# Fitting a nanobody to a helical surface of amides and hydrophobic side chains

How does a binder cover a surface where water-loving amides lie beside leucines, methionines and tyrosines? Burying a hydrophobic group is generally favorable, but burying an amide costs hydrogen bonds to water unless the binder replaces them. That was the problem posed by a largely helical site on UPF0342 protein AXF21_01340.

The target sequence: MNVYDTAHNLANAIKESQEYKDYAALKEKIDANPELSGMMKDFESKQLDLQTRQMVGEEVTEDAQKTVQELYAIVMKDPSAAAYLQAQMRFSIMMNDVYKILGDAMGIGNPQ

The starting nanobody: DVQLVESGGGLVQPGGSLRLSCAASGFTRAIASMGWFRQAPGKEREFIGAIDILLGATLYAVSVKGRFTISRDNSKNTLYLQMNSLRPEDTAVYYCAAATKVLLGFEWFDYWGQGTLVTVSS

Modelled complex:
């Protein structure tokens, strides 16, 4: 058994998990609705931009925060969008645990 | 020096309320998100809810829908979990967690508190 065969087996196990299946199905449902998909992508892009600015010490204006806050509130009114974000969080938690197992095995901590 | 310290756990009757606190200190990086998790004996850790620090946006697990509320004080040093309408199945150790980075598009909760026990029993 080599590293790459085992890595493929892990990838297959992740894809068969309920966490991934829920996330993937809801993402597909979101992507099939052009208006909701556009709003979700807009929210995700803006959120990432604000997080990146904060990380590198750039100013994040109150107007920029308010814009993203309002978009989040609109997106969360849709039950599919709310479910998608919940599933994304559950999948994220599982992936964090997988990465922690790998890091712990080799004495490498999670990235800071 | 990085610490997350939970408090406010205890014994409460079904239908009761508790407010958990999490004091954060020693962080040298900006915290992207904070969250609450719980773990009952013999069960996997369960996500309860999280708050994006910059946006104040919250996300809750379906299991606590309408019963639990996450908030922060204005100083940004303390996270709260208000738990209402408590049920025996809410019995668990509750953990505060913090994420200082996003990896592959996901919050990466690297910092964890010691936990505080909540017991819901008659």
């Amino acid at each position: 058994m080599n590293v790459y065969d085992t890595a493929h087996n892990l990838a297959n196990a992740i894809k068969e998990s309920q966490e991934y299946k829920d996330y993937a199905a809801l993402k597909e449902k979101i992507d099939a609705n052009p208006e909701l998909s556009g709003m979700m992508k807009d929210f995700e892009s803006k959120q990432l931009d604000l997080q990146t600015r904060q990380m590198v010490g750039e100013e994040v204006t109150e107007d920029a925060q308010k814009t993203v806050q309002e978009l989040y509130a609109i997106v969360m009114k849709d039950p599919s969008a709310a479910a998608y974000l919940q599933a994304q969080m559950r999948f994220s938690i599982m992936m964090n645990d997988v990465y922690k197992i790998l890091g712990d095995a080799m004495g490498i901590g999670n990235p800071q | 020096d990085v610490q997350l310290v939970e408090s406010g756990g205890g014994l409460v009757q079904p239908g009761g309320s508790l407010r958990l606190s999490c004091a954060a200190s020693g962080f040298t990086r900006a915290i992207a998100s904070m969250g609450w998790f719980r773990q009952a004996p013999g069960k996997e850790r369960e996500f309860i809810g999280a708050i994006d620090i910059l946006l104040g946006a919250t996300l809750y697990a379906v299991s606590v829908k309408g019963r639990f509320t996450i908030s922060r004080d204005n100083s940004k040093n303390t996270l709260y979990l208000q738990m209402n309408s408590l049920r025996p199945e809410d019995t668990a150790v509750y953990y505060c967690a913090a994420a200082t980075k996003v990896l592959l598009g996901f919050e990466w909760f690297d910092y964890w508190g010691q936990g505080t026990l909540v017991t819901v029993s008659s």

All structures and outcomes here were predicted by computer, and none came from experiment. Each round tested a mutation on the incumbent, the best design so far. Residues are numbered sequentially along each chain, not by an antibody scheme.

## Round 1: Arg29His

Arg29His, in CDR1, was predicted to weaken binding. Arginine had no lasting contact with the target, yet the histidine variant could not be placed reliably, so the contacts left this loss unexplained.

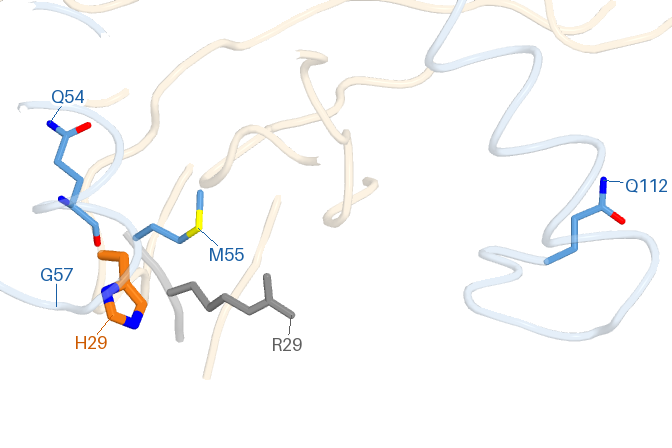
Arg29His, with the old side chain gray, the new one orange, and target Gln54, Met55, Gly57 and Gln112 blue. These views use one predicted model apiece and draw its polar contacts as dashes; the discussion ignores those that don't recur across predictions.

## Round 2: Arg29Ser

Arg29Ser was predicted to be harmless but no improvement, and arginine stayed. Neither residue engaged the target steadily, which suggested that losing the positive charge did not explain the histidine result.

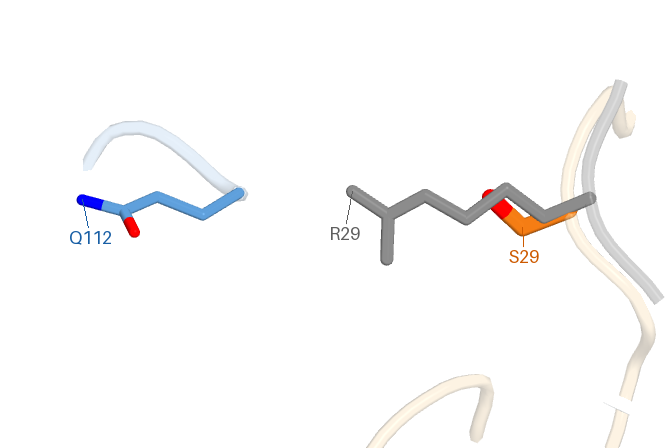
Arg29Ser, shown with target Gln112.

## Round 3: Leu54Val

For Leu54Val, in CDR2, the predicted effect was negative. Leucine had rested against target Leu50, Val60 and Gln65, while the valine variant had no dependable binding arrangement. Valine is shorter and branches nearer the backbone, so it may have failed to reach this patch.

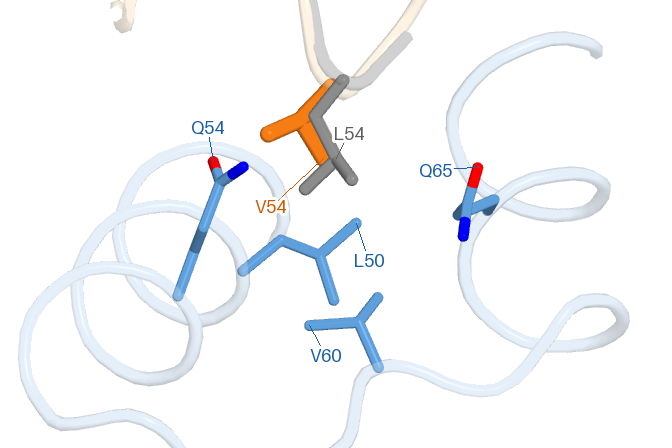
Leu54Val laid onto the earlier design's pose, with target Leu50, Gln54, Val60 and Gln65.

## Round 4: Val102Asn

Val102Asn, in CDR3, left predicted binding about the same and was not kept. Valine had grazed target Gln51, whereas asparagine packed against it and formed a hydrogen bond. The backbone of binder Tyr60 also gained a bond to target Arg90. Perhaps these bonds only repaid the cost of displacing water.

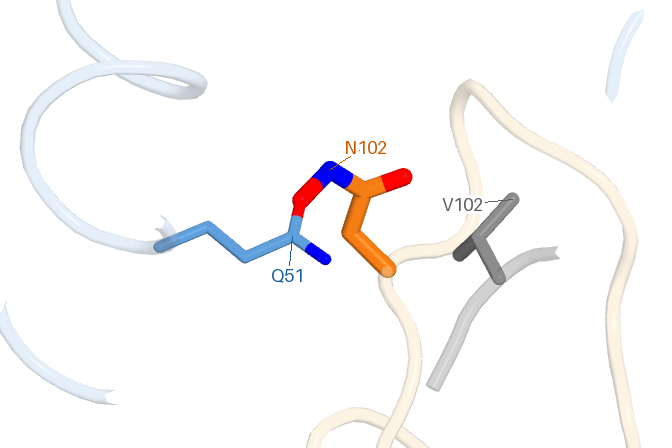
Val102Asn with target Gln51, the old binder laid onto the new pose.

## Round 5: Ala32Asn

Ala32Asn, in CDR1, was predicted to strengthen binding and gave a new incumbent. Alanine had made no persistent contact, and asparagine only brushed target Gln51 and Gln54. Elsewhere, binder Glu107 traded a backbone hydrogen bond with target Ser92 for a bond to Gln51, and binder Tyr60 gained a backbone bond to target Arg90. The benefit may therefore have been partly indirect.

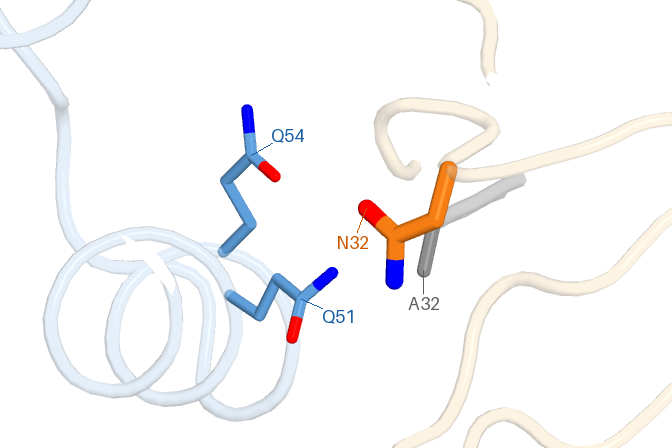
Ala32Asn, shown with target Gln51 and Gln54.

## Round 6: Leu104Phe

Leu104Phe, in CDR3, was predicted to be neutral, so leucine remained. Both side chains lay against target Tyr99. The nanobody shifted, gaining packing through Asn32 and Phe37 while its Leu54 lost contact with target Val68 and Gln69. These changes may have offset one another.

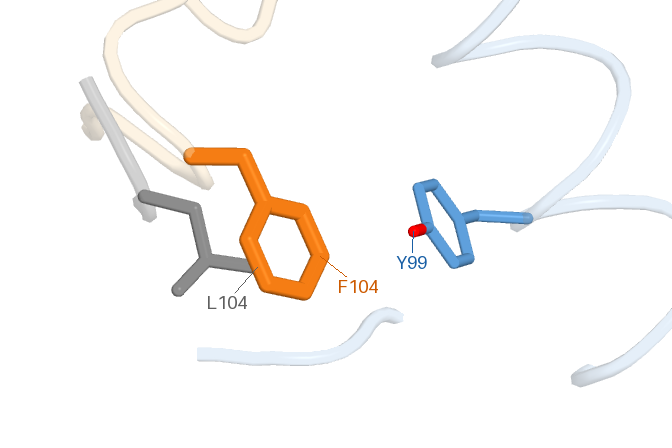
Leu104Phe, shown with target Tyr99.

## Round 7: Leu54Tyr

Leu54Tyr was predicted to weaken binding sharply. In the incumbent, this leucine met target Gln65, Val68 and Gln69, with a backbone hydrogen bond to the last. With tyrosine, no convincing pose emerged. Since both a smaller and a larger residue had lost ground, the position seemed to need leucine's shape.

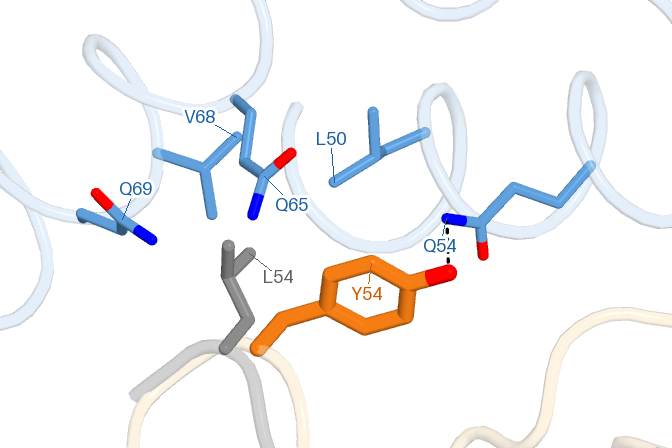
Leu54Tyr, shown with target Leu50, Gln54, Gln65, Val68 and Gln69.

## Round 8: Trp108Leu

Trp108Leu, in CDR3, was predicted to be helpful, and it joined Asn32 in the incumbent. Tryptophan had leaned on target Asn96 and Tyr99, while leucine retained only Tyr99. A compact hydrophobic group may have fitted more comfortably, though the contacts alone did not explain the gain.

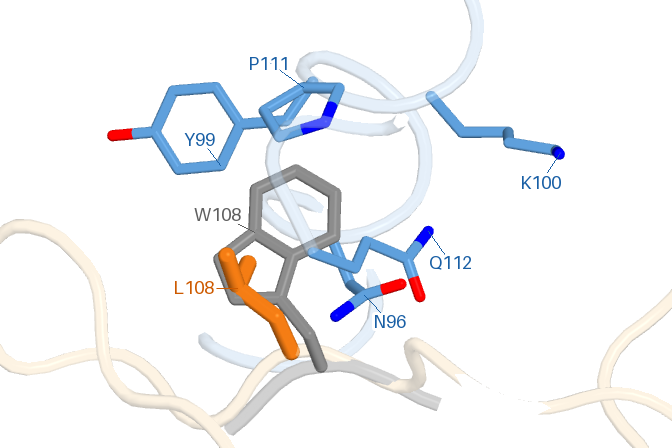
Trp108Leu, shown with target Asn96, Tyr99 and Lys100.

## Round 9: Glu107Pro

The predicted effect of Glu107Pro, also in CDR3, was negative. Glutamate's hydrogen bond to target Gln51 gave way to a backbone bond with target Asn96. Proline also removed a charge and restricted the backbone, and any of these changes could have contributed.

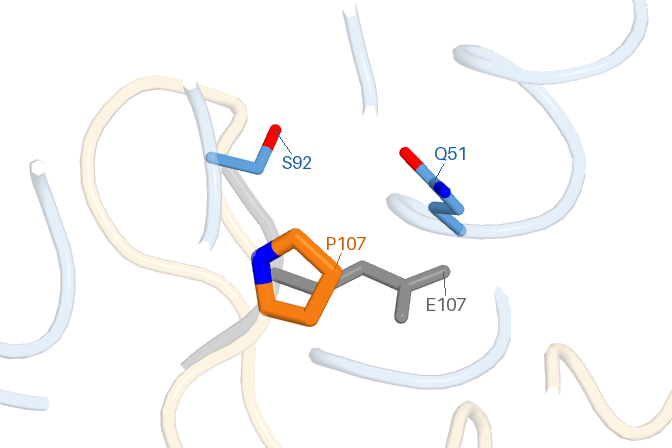
Glu107Pro, shown with target Gln51 and Ser92.

## Round 10: Leu59His

Leu59His, in CDR2, was predicted to be very harmful. Leucine had nestled against target Met89 and Arg90, and the variant could not be positioned with confidence. A polar ring probably made a poor partner for methionine and the hydrocarbon stem of arginine.

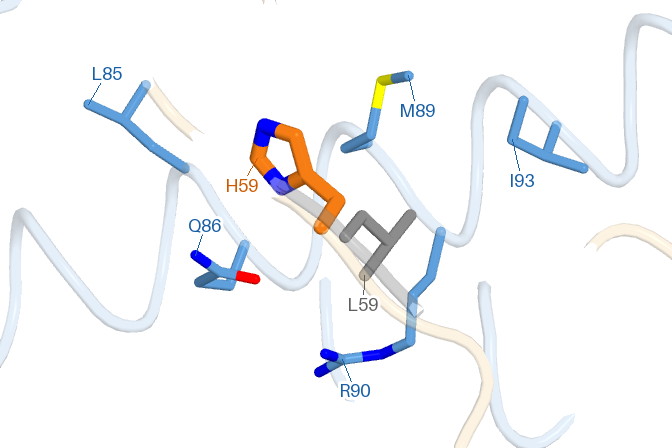
Leu59His, shown with target Leu85, Gln86, Met89, Arg90 and Ile93.

## Round 11: Leu108Phe

Leu108Phe was predicted to weaken binding. Leucine's packing against target Tyr99 gave way to a glancing contact with Asn96, and binder Arg29 and Lys101 both lost touch with target Met55. Like tryptophan, phenylalanine ranked below leucine, suggesting that aromatic bulk fitted poorly here.

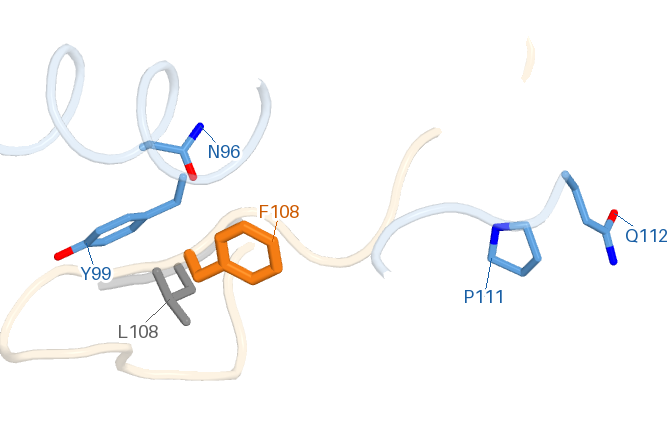
Leu108Phe, shown with target Asn96, Tyr99, Pro111 and Gln112.

## Round 12: Leu59Gln

For Leu59Gln, the predicted effect was strongly negative. Without leucine against target Met89 and Arg90, the complex again had no reliable arrangement. A flexible amide had now fared badly just as a polar ring had, pointing to a need for hydrophobic packing.

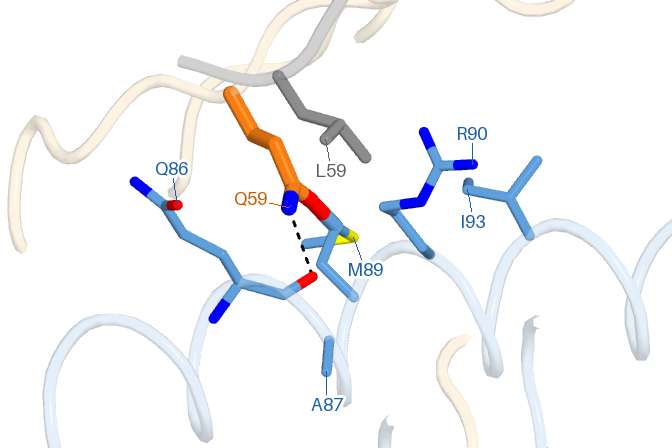
Leu59Gln, shown with target Gln86, Met89, Arg90 and Ile93.

## Round 13: Leu108Asn

Leu108Asn was predicted to be harmful. Asparagine gave up target Tyr99 and only skimmed Asn96 and Asn110, while binder Glu107 lost its hydrogen bond to target Gln51. Compactness alone seemed insufficient, so leucine's nonpolar surface probably mattered too.

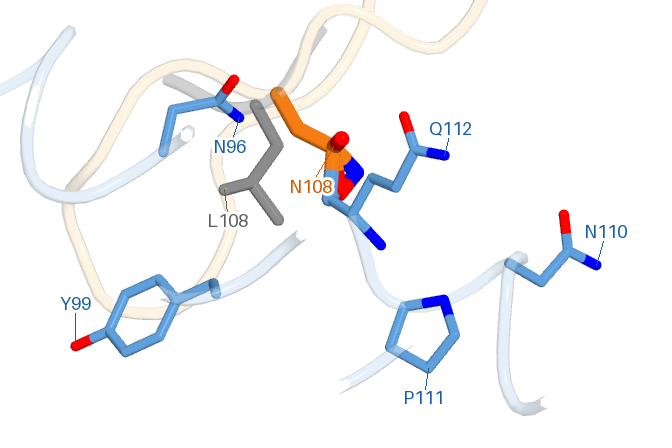
Leu108Asn, shown with target Asn96, Tyr99 and Asn110.

## Round 14: Glu107His

With Glu107His, binding was predicted to weaken. Histidine preserved the hydrogen bond to target Gln51 and added a backbone bond to Ser92, although binder Arg29 lost its packing against target Met55. Bonding to Gln51 was apparently not enough. Both replacements had removed glutamate's negative charge, a possible shared cause.

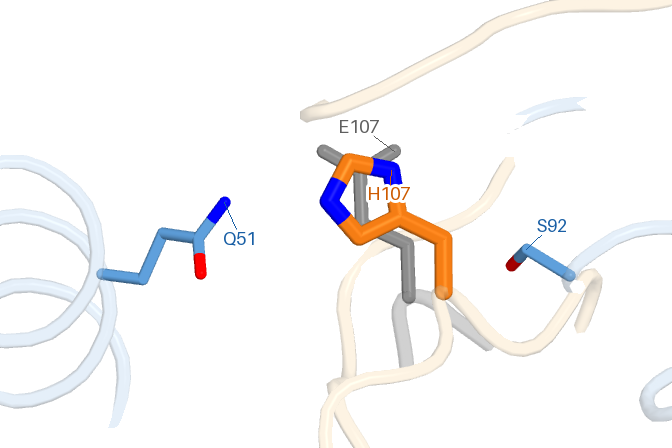
Glu107His, shown with target Gln51 and Ser92.

## Round 15: Val102Arg

Val102Arg was predicted to strengthen binding and was carried forward with Asn32 and Leu108. Valine had packed against target Gln51, whereas arginine hydrogen-bonded to it and reached target Leu48. Asparagine had bonded to Gln51 without benefit in an earlier background, so arginine's longer reach may have mattered.

The pose also moved, complicating that reading. Binder Asn32 and Phe37 gained packing against target Gln51 and Ile93 respectively, while binder Arg29 and Phe47 lost packing against Met55 and Ile93.

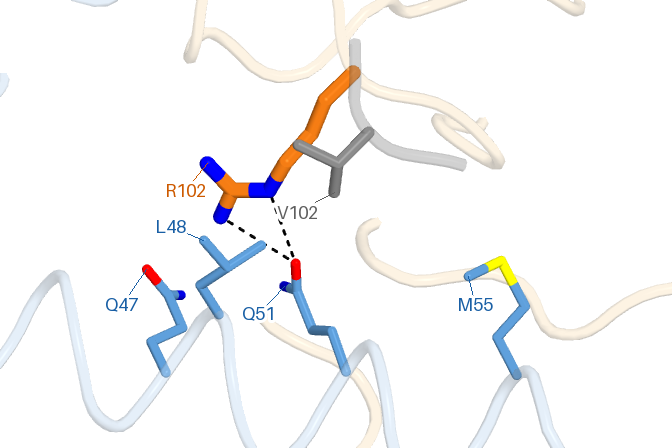
Val102Arg, shown with target Gln47, Leu48, Gln51 and Met55.

## Round 16: Ala50Phe

Ala50Phe, in CDR2, was predicted to weaken binding greatly. Alanine had scarcely reached target Met89, whereas phenylalanine packed against it, and binder Phe47, Leu104 and Phe106 gained contacts too. However, binder Leu55 lost target Gln65, and Phe106 lost target Tyr23. The ring may have disturbed the wider fit, although the contacts did not account for so large a loss.

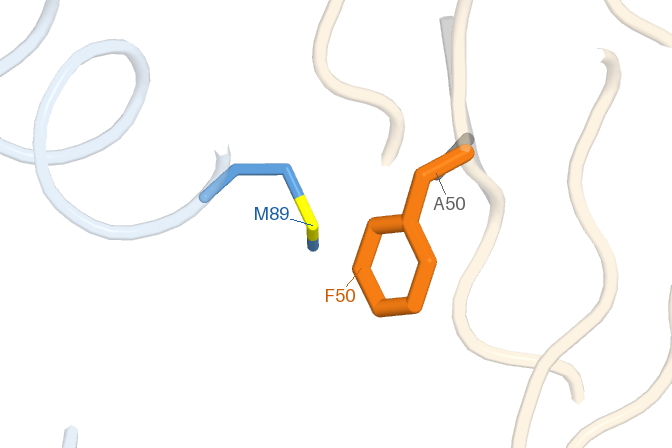
Ala50Phe, shown with target Met89.

## Round 17: Leu104Phe

Leu104Phe, tried on the updated incumbent, was predicted to make little difference and was not adopted. Leucine's faint contact with target Met95 was exchanged for packing against Tyr99. In both backgrounds, the position seemed to tolerate either hydrophobic residue.

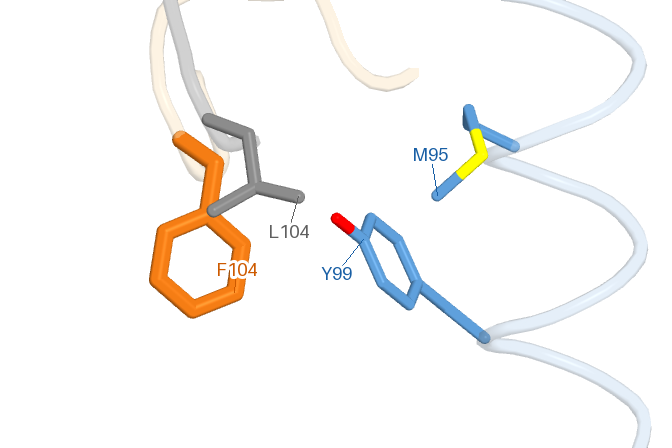
Leu104Phe, shown with target Met95 and Tyr99.

## The final design and what the target wants

The best design combined Ala32Asn, Trp108Leu and Val102Arg. Its predicted binding was far better than that of the start, and its interface was modelled with moderate confidence.

The final sequence: DVQLVESGGGLVQPGGSLRLSCAASGFTRAINSMGWFRQAPGKEREFIGAIDILLGATLYAVSVKGRFTISRDNSKNTLYLQMNSLRPEDTAVYYCAAATKRLLGFELFDYWGQGTLVTVSS

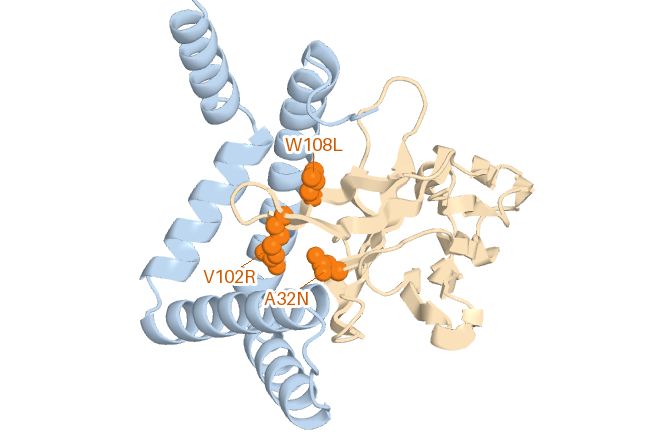
The final complex, with the target pale blue, the binder pale orange, and side chains that differ from the start as orange spheres.

The predictions favored leucine at three binder positions: 54, finally against target Leu50 and Gln54; 59, against target Leu85, Gln86 and Met89; and 108, against target Asn96 or, in earlier poses, Tyr99. Around target Gln51, they favored a polar group of binder residues: an amide at 32, a long arginine at 102 that also reached target Leu48, and glutamate at 107.

Other contacts supported the modelled interface but were never tested by mutation. Binder Phe37, Phe47 and Phe109 covered the target's Met89 and Ile93 patch, while binder Leu55 and Phe106 added further packing. Binder Asp52 hydrogen-bonded to target Gln47 and Gln51, and binder Arg45 formed a salt bridge with target Asp97.

On the binder, the predictions argued most strongly against polar residues at 59, tyrosine at 54 and phenylalanine at 50. They also disfavored valine at 54, histidine at 29, proline or histidine at 107, and aromatic rings or asparagine at 108. Overall, they favored side chains whose size and polarity suited the local surface, and an added contact did not guarantee stronger predicted binding.